Researcher: The target is a NIPSNAP domain-containing protein from Actinomycetes, and the binder is a nanobody. Where do they meet?

Target: MPATTQVRTYTVREGLLDEWVRRWQEEIVPLRLKFGFCLGGAWIDRERHHFIWEISFEGPETFAERNRHYWDSPEREAMALNPEDYLLSTDVREVTRVY

Starting nanobody: QVQLVESGGGLVQAGGSLRLSCAASGFTVSKHTMAWFRRAPGKEREFVAYIRGSRAITEYTDSVKGRFTISRDHAKNTVSLQMNSLRPEDTAVYYCAKKLSIESPEYSYWGQGTRVTVSA

Predicted starting complex, target first:
């Protein structure tokens, strides 16, 4: 299957941005890599309380199918980080690399 | 595997009350956005209420505010919908739903529904 790339922009609850970044790096990144995702850049926009990152997948199944496996996994369910406690909103866009 | 089983529907006269329950298995209810939707005869399924996060943040569609309360029980791993001051227009099949993840715009897991009929 062709690679699918998403750019994700999260609005993080005020006061929690630095903690979100730390826990994202410690807990989310390793598990996403274990499930075969490739991670691109990650950035913050501190004035808007945004966390922005890139995630992609190329494999025998679709991004959506692998993402469902990730979220349904015992490892993700056991993860202490609950994004529901940090994120006010999310914006997920499928994008095509041009450079 | 995720399973959602609704119960508590039935026939009730206008002005009455019902409490719907959704038993969840395969995941921890408090870690996810959980919602109730309903589908009235001849209409599309519509959002009723959700509950999310460790602080139990809730939202309701306007037509049920002040009458319906969504809640959850950690020990039983259930989500409930307390429906008071019921009106005939509340007649519908009520569905419990779970989002796959916070970044998903759609609910990915659904129960089979429980029917609520409110007689005039």
């Amino acid at each position: 299957m062709p690679a699918t790339t998403q750019v994700r922009t999260y609005t993080v609850r005020e006061g929690l941005l630095d903690e979100w970044v730390r826990r994202w790096q410690e807990e989310i990144v390793p598990l996403r890599l274990k499930f075969g995702f490739c991670l691109g850049g990650a950035w913050i926009d501190r004035e808007r309380h945004h966390f922005i990152w890139e995630i992609s997948f190329e494999g025998p199944e679709t991004f959506a199918e692998r993402n469902r496996h990730y979220w349904d996994s015992p490892e993700r369910e056991a993860m202490a980080l609950n994004p529901e406690d940090y994120l006010l909103s999310t914006d997920v866009r499928e994008v095509t690399r041009v450079y | 595997q995720v399973q959602l089983v609704e119960s508590g529907g039935g026939l009730v006269q206008a002005g009455g009350s019902l409490r719907l329950s959704c038993a969840a298995s395969g995941f921890t209810v408090s870690k996810h956005t959980m919602a109730w939707f309903r589908r009235a005869p001849g209409k599309e399924r519509e959002f009723v209420a959700y509950i999310r996060g460790s602080r139990a943040i809730t939202e309701y569609t306007d037509s049920v505010k002040g009458r319906f309360t969504i809640s959850r029980d950690h020990a039983k791993n259930t989500v409930s919908l307390q429906m008071n001051s019921l009106r005939p227009e509340d007649t519908a099949v009520y569905y419990c739903a779970k989002k796959l993840s916070i970044e998903s715009p759609e609910y990915s897991y659904w129960g089979q529904g429980t029917r609520v009929t409110v007689s005039a």

Modeller: At a site built from helices, strands and loops. The target presents nonpolar surface at Trp71, Pro83 and Leu87, positive charges including Arg8, Arg32 and Arg68, and negative ones including Glu77, Glu84 and Asp85. All structures and outcomes here are computed, not measured. Numbering runs sequentially along each chain, without an antibody scheme.

Researcher: Call the best design so far the template. In the first round, imagine it differing only by Phe27His + Glu103Tyr. How does affinity compare?

Modeller: Predicted affinity is far lower, and the complex has no reliable arrangement. The binder's Phe27, in CDR1, only grazes target Glu77, but its Glu103, in CDR3, forms salt bridges with target Arg8 and Arg32. Losing that charge is the likelier cause, though the two replacements are not separated.

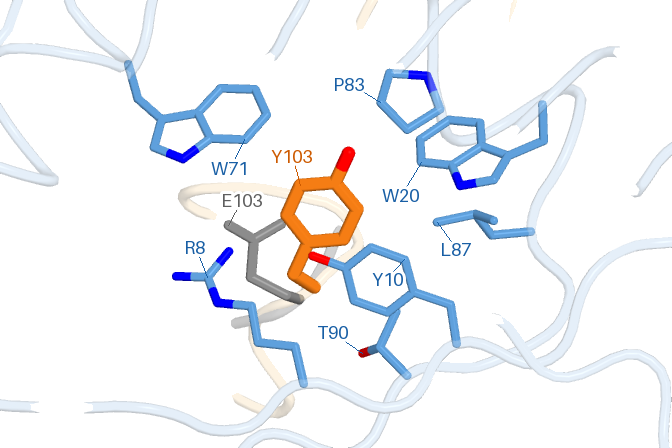
Glu103Tyr, with the old side chain gray, the new one orange, and target residues including Arg8, Tyr10 and Trp71 blue. In every panel, a dashed line is a polar contact in that particular model; a bond that most other predictions lack is treated as absent in the text.

Researcher: How does Gly53Asp + Ser101Gly + Glu103Asp stack up against the template?

Modeller: Ahead in the predictions, so it becomes the template. The shorter Asp103 keeps both salt bridges and the hydrogen bond to target Trp71, adding one to Asn67. In CDR2, Asp53 pairs with target Arg13 and makes a backbone hydrogen bond to Glu84, which glycine hardly reached. Gly101 gives up most contact with Trp71, and binder Arg52 loses its salt bridge to Glu84. The new polar contacts may outweigh these losses, but no single replacement can take the credit.

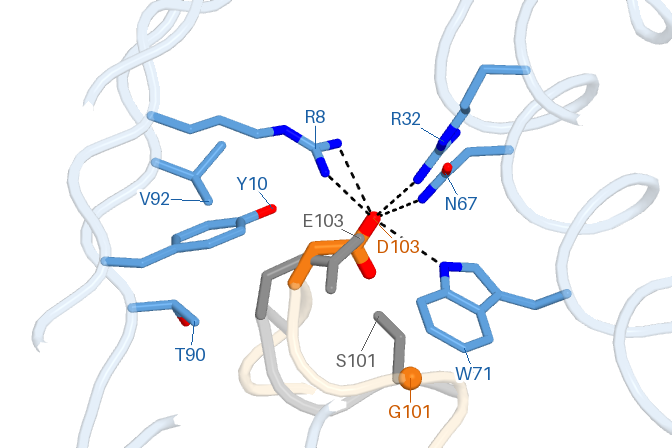
Glu103Asp and Ser101Gly, with target Arg8, Arg32, Asn67 and Trp71.

Researcher: What consequence does Thr28Ile + Asp103Leu + Ser108Asn have?

Modeller: Modelled binding becomes much weaker. Leu103 rests against target Arg8, Tyr10 and Thr90, but cannot supply aspartate's salt bridges or hydrogen bonds. Ile28 keeps the backbone hydrogen bond to target Glu77, and Asn108 loses only a glancing contact, so suspicion falls on the missing carboxylate.

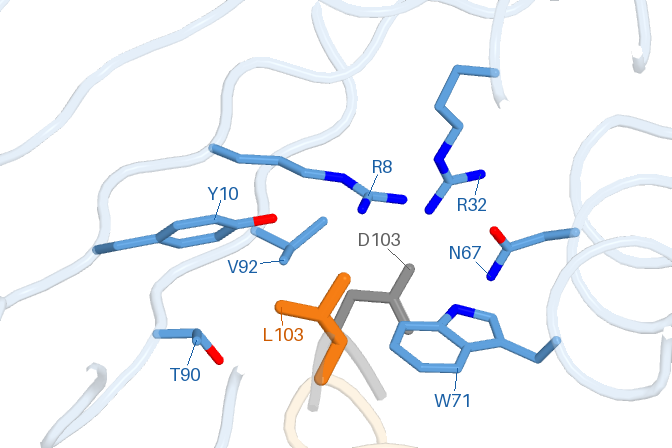
Asp103Leu, with target Arg8, Tyr10, Arg32 and Thr90.

Researcher: Is the Ser30Glu variant a tighter or looser binder?

Modeller: Neither; its expected affinity about matches the template's, and serine stays. Both side chains at this CDR1 position merely brush target Asn82, so the added charge finds no partner.

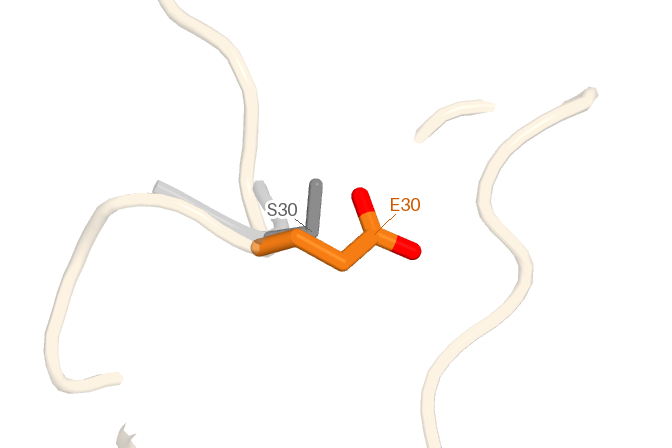
Ser30Glu, with no target residue near enough to draw.

Researcher: Does Leu100Tyr + Ser108Thr weaken or strengthen the grip?

Modeller: It is predicted to weaken it. Tyr100 lies against target Arg68 and Trp71, as leucine does, and adds a hydrogen bond to the Arg68 backbone, while Thr108 has no stable contact. However, binder Ile102 trades its packing on target Leu87 and Thr90 for Tyr10. The larger ring may shift CDR3 at a cost the new bond cannot repay.

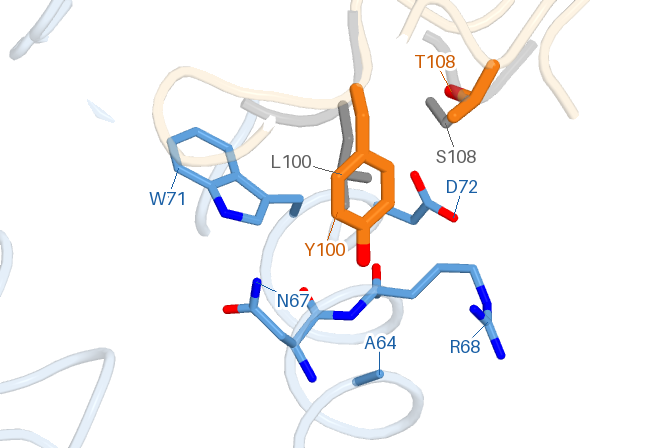
Leu100Tyr + Ser108Thr, with target Arg68, Trp71 and Asp72.

Researcher: Does Ser108Asp leave binding intact?

Modeller: Yes, computed binding is essentially untouched, and the template stays. Aspartate turns a faint contact with target Arg68 into a salt bridge. Such a pair may gain little more than it costs to draw both charges away from water.

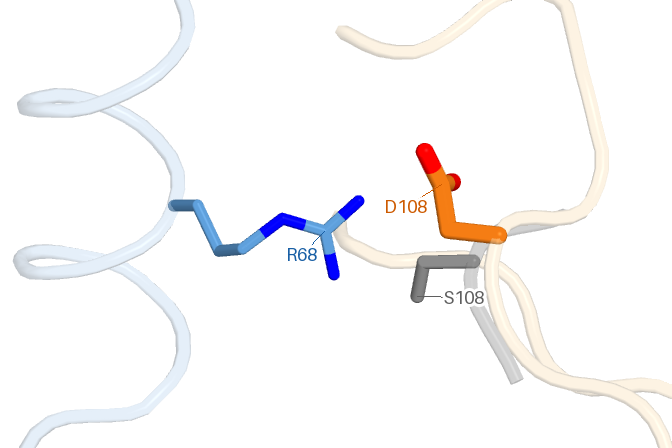
Ser108Asp, with target Arg68.

Researcher: Imagine the template with only Ile102Leu + Asp103Ile changed. How does affinity compare?

Modeller: It is predicted to be far lower, with no dependable placement of the nanobody. In the template, Ile102 nestles among target Trp71, Pro83, Glu84, Leu87 and Thr90, while Asp103 pairs with Arg8 and Arg32. Removing the acid again seems the main problem, although leucine's different branching could contribute.

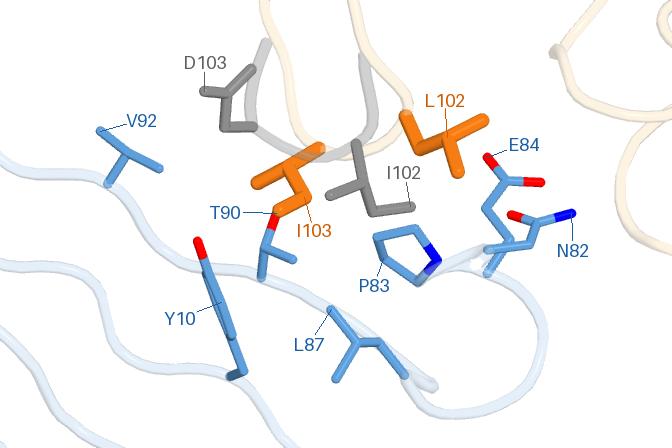
Ile102Leu + Asp103Ile, with target Tyr10, Pro83, Leu87 and Thr90.

Researcher: How does Ala56Gly stack up?

Modeller: Ahead on predicted binding, and it is carried forward. Neither residue at this CDR2 position makes a lasting contact with the target, so contacts do not explain the gain. Glycine may let the loop adopt a more comfortable backbone shape.

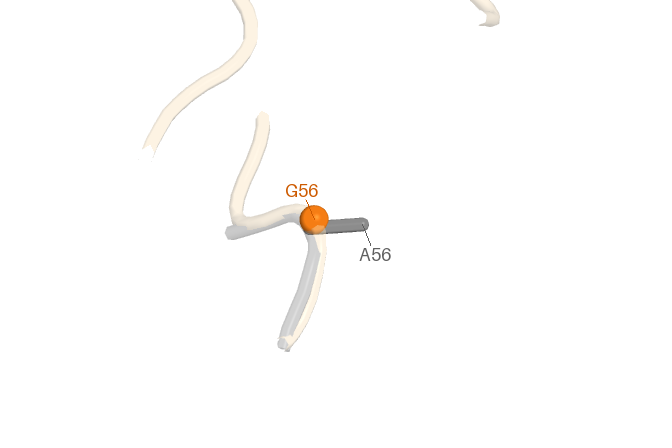
Ala56Gly, with no target residue close enough to show.

Researcher: What does His32Tyr + Ile102Asn do to binding?

Modeller: It becomes weaker in the prediction. Binder Tyr32 keeps histidine's hydrogen bond to target Glu77 and reaches Trp71. Asn102 retains the backbone bond to target Thr90, but of isoleucine's packing partners only Pro83 remains. A polar amide probably suits this largely nonpolar patch poorly. Binder Thr33 and Arg52 also lose hydrogen bonds to target Glu84.

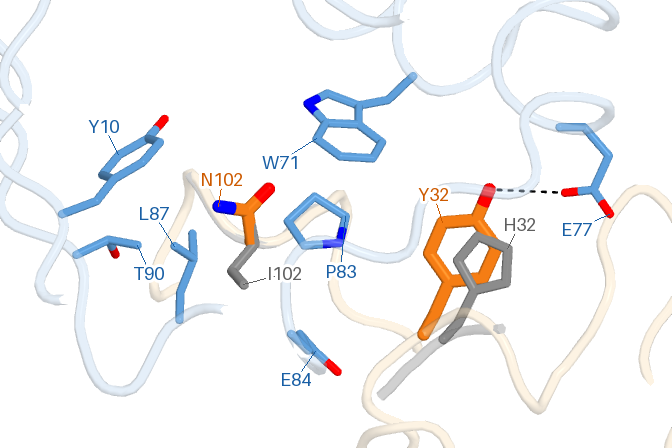
His32Tyr + Ile102Asn, with target Trp71, Glu77, Pro83 and Leu87.

Researcher: Is the His32Phe variant tighter or looser?

Modeller: Neither; modelled affinity is about the same, so histidine stays. Phenylalanine gives up target Glu77 and leans on Trp71, while binder Thr28 gains a hydrogen bond to Glu77. Tolerance of this ring suggests that Asn102 is the more harmful replacement in the previous round.

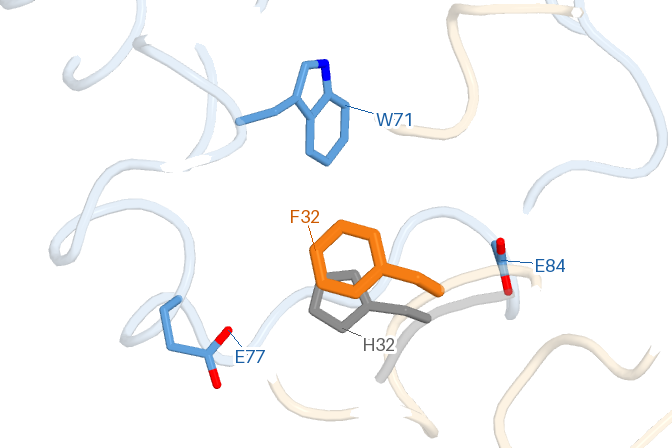
His32Phe, with target Trp71, Glu77 and Glu84.

Researcher: Does Lys31Arg weaken or strengthen the grip?

Modeller: Neither, the predicted grip is essentially unchanged, and lysine stays. Its hydrogen bond to the target's Glu77 backbone gives way to bonds with Met79 and Asn82, but the arginine also approaches the positive charge of target Arg76. These effects may cancel.

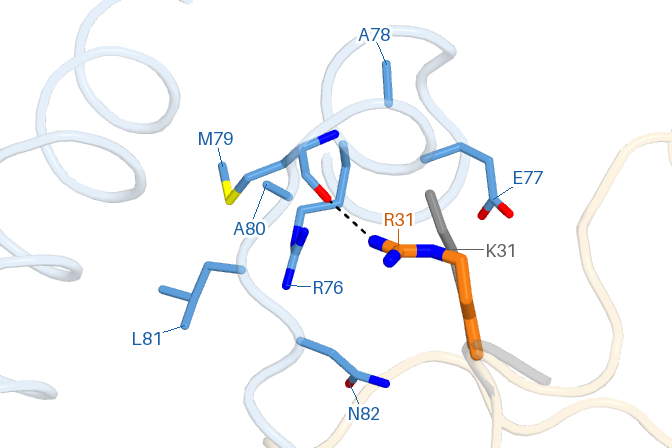
Lys31Arg, with target Arg76, Glu77, Met79 and Asn82.

Researcher: Does Ser54Tyr + Arg55Tyr leave binding intact?

Modeller: No, it is expected to impair binding. Tyr54 keeps the backbone hydrogen bond to target Asp85 but loses the one from serine's hydroxyl. Tyr55 removes a positive charge near target Arg13, yet finds no consistent contact. The lost bond is a plausible cost, though either replacement could be responsible.

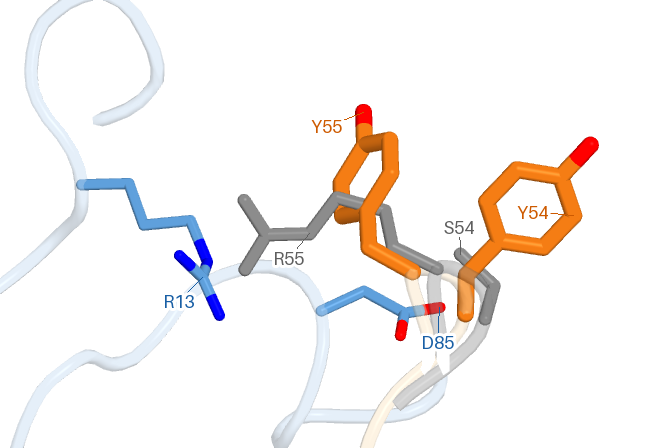
Ser54Tyr + Arg55Tyr, with target Arg13 and Asp85.

Researcher: Suppose the only difference is Asp53Gly. How does affinity compare?

Modeller: Computed affinity is lower. In this template, Asp53 sits against target Glu84 and hydrogen-bonds to it through the backbone, whereas glycine scarcely touches it. Binder Arg52 regains its salt bridge to Glu84, evidently without making up the loss. This reversal isolates Asp53 as useful, despite the nearby negative charge of target Asp85.

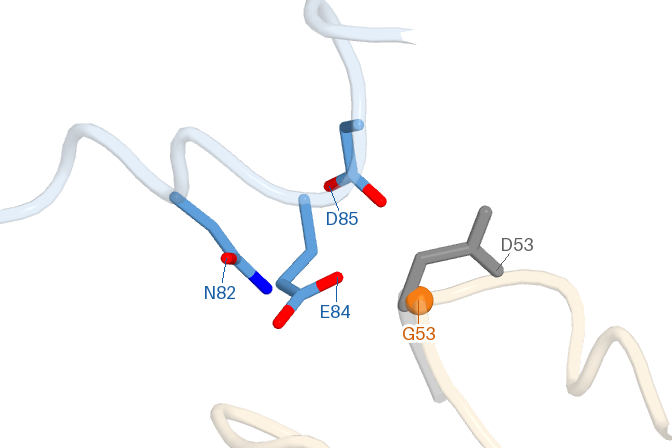
Asp53Gly, with target Asn82, Glu84 and Asp85.

Researcher: How does Leu100Asp + Ile102Val fare against the template?

Modeller: It comes out ahead in the predictions and becomes the template. Asp100 abandons leucine's packing on target Arg68 and Trp71 without forming a steady contact. Val102 stays against target Trp71, Pro83, Glu84 and Leu87, and keeps the backbone bond to Thr90 while no longer packing there. The contacts do not account for the gain, and neither replacement is tested alone.

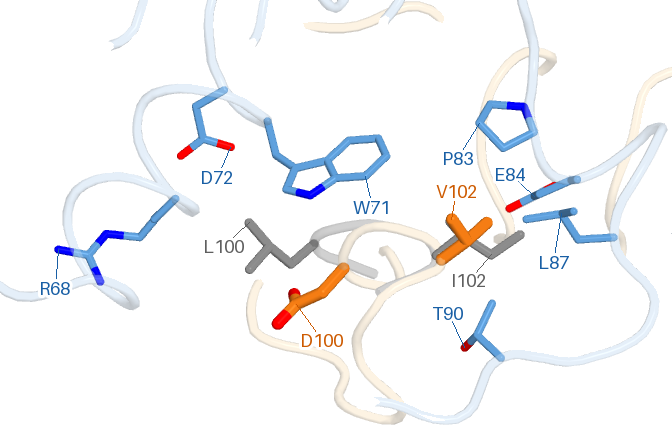
Leu100Asp + Ile102Val, with target Arg68, Trp71, Pro83 and Leu87.

Researcher: What consequence does Asp103Phe have?

Modeller: Predicted binding becomes much weaker, and no trustworthy complex emerges. A bulky, neutral ring cannot reproduce aspartate's salt bridges to target Arg8 and Arg32 or its hydrogen bonds to Asn67 and Trp71. This time the loss traces to position 103 alone.

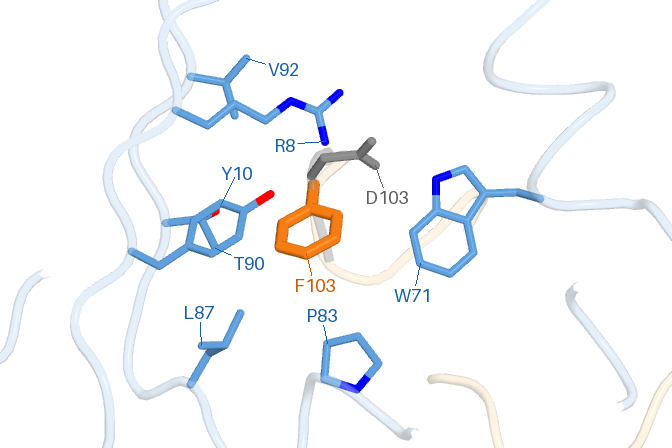
Asp103Phe, with target Arg8, Tyr10, Trp71 and Val92.

Researcher: Is the Arg55Gly variant tighter or looser?

Modeller: Far looser, as modelled. Binder Arg55 lies near target Arg13, so removing its charge looks helpful on paper. Yet glycine makes no stable contact, and binder Asp53 loses its packing on target Asp85. That hardly explains so large a drop; perhaps consecutive glycines at 55 and 56 leave CDR2 too flexible.

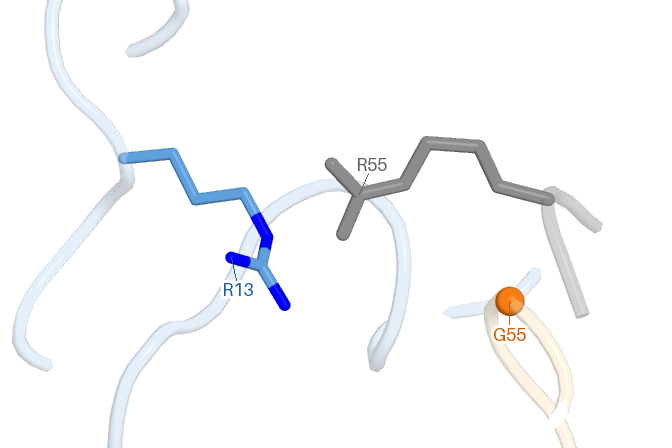
Arg55Gly, with target Arg13.

Researcher: Which design is best overall?

Modeller: The one carrying Gly53Asp + Ala56Gly + Leu100Asp + Ser101Gly + Ile102Val + Glu103Asp. It is predicted to bind far better than the starting nanobody, with a confidently modelled interface.

Final nanobody: QVQLVESGGGLVQAGGSLRLSCAASGFTVSKHTMAWFRRAPGKEREFVAYIRDSRGITEYTDSVKGRFTISRDHAKNTVSLQMNSLRPEDTAVYYCAKKDGVDSPEYSYWGQGTRVTVSA

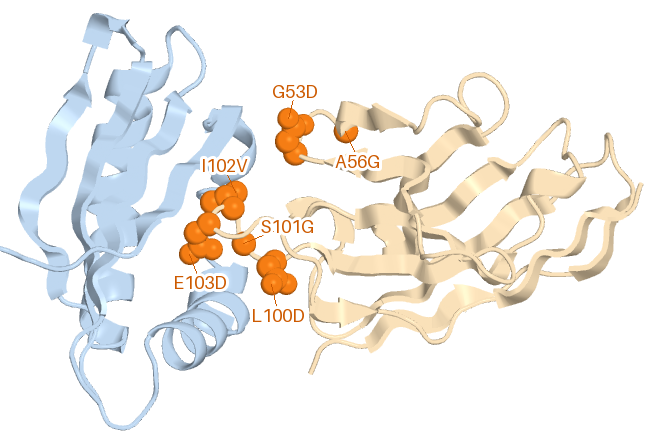
The whole final complex, with the target pale blue, the binder pale orange, and side chains that differ from the start as orange spheres.

Researcher: What does this target want from a binder?

Modeller: Above all, the predictions favor an acid at binder position 103, facing target Arg8 and Arg32, with aspartate in the best design. Next to it, they favor a compact nonpolar residue at 102, valine or isoleucine, against target Trp71, Pro83 and Leu87. Asp100 and Gly101 belong to successful combinations, but their separate value is unknown.

In CDR2, they favor Asp53 and probably Ser54 along target Glu84 and Asp85, supported by binder Thr33 and Arg52. Arg55 and Gly56 are also preferred, for reasons the contacts leave open. CDR1 holds target Glu77 but tolerates the single replacements tried at 30, 31 and 32, and an added salt bridge from binder position 108 brings no clear gain.

The predictions argue against hydrophobic or aromatic residues at 103 and glycine at 53 or 55. Less certainly, because each comes paired with another replacement, they also discourage asparagine at 102 and tyrosine at 54, 55 or 100.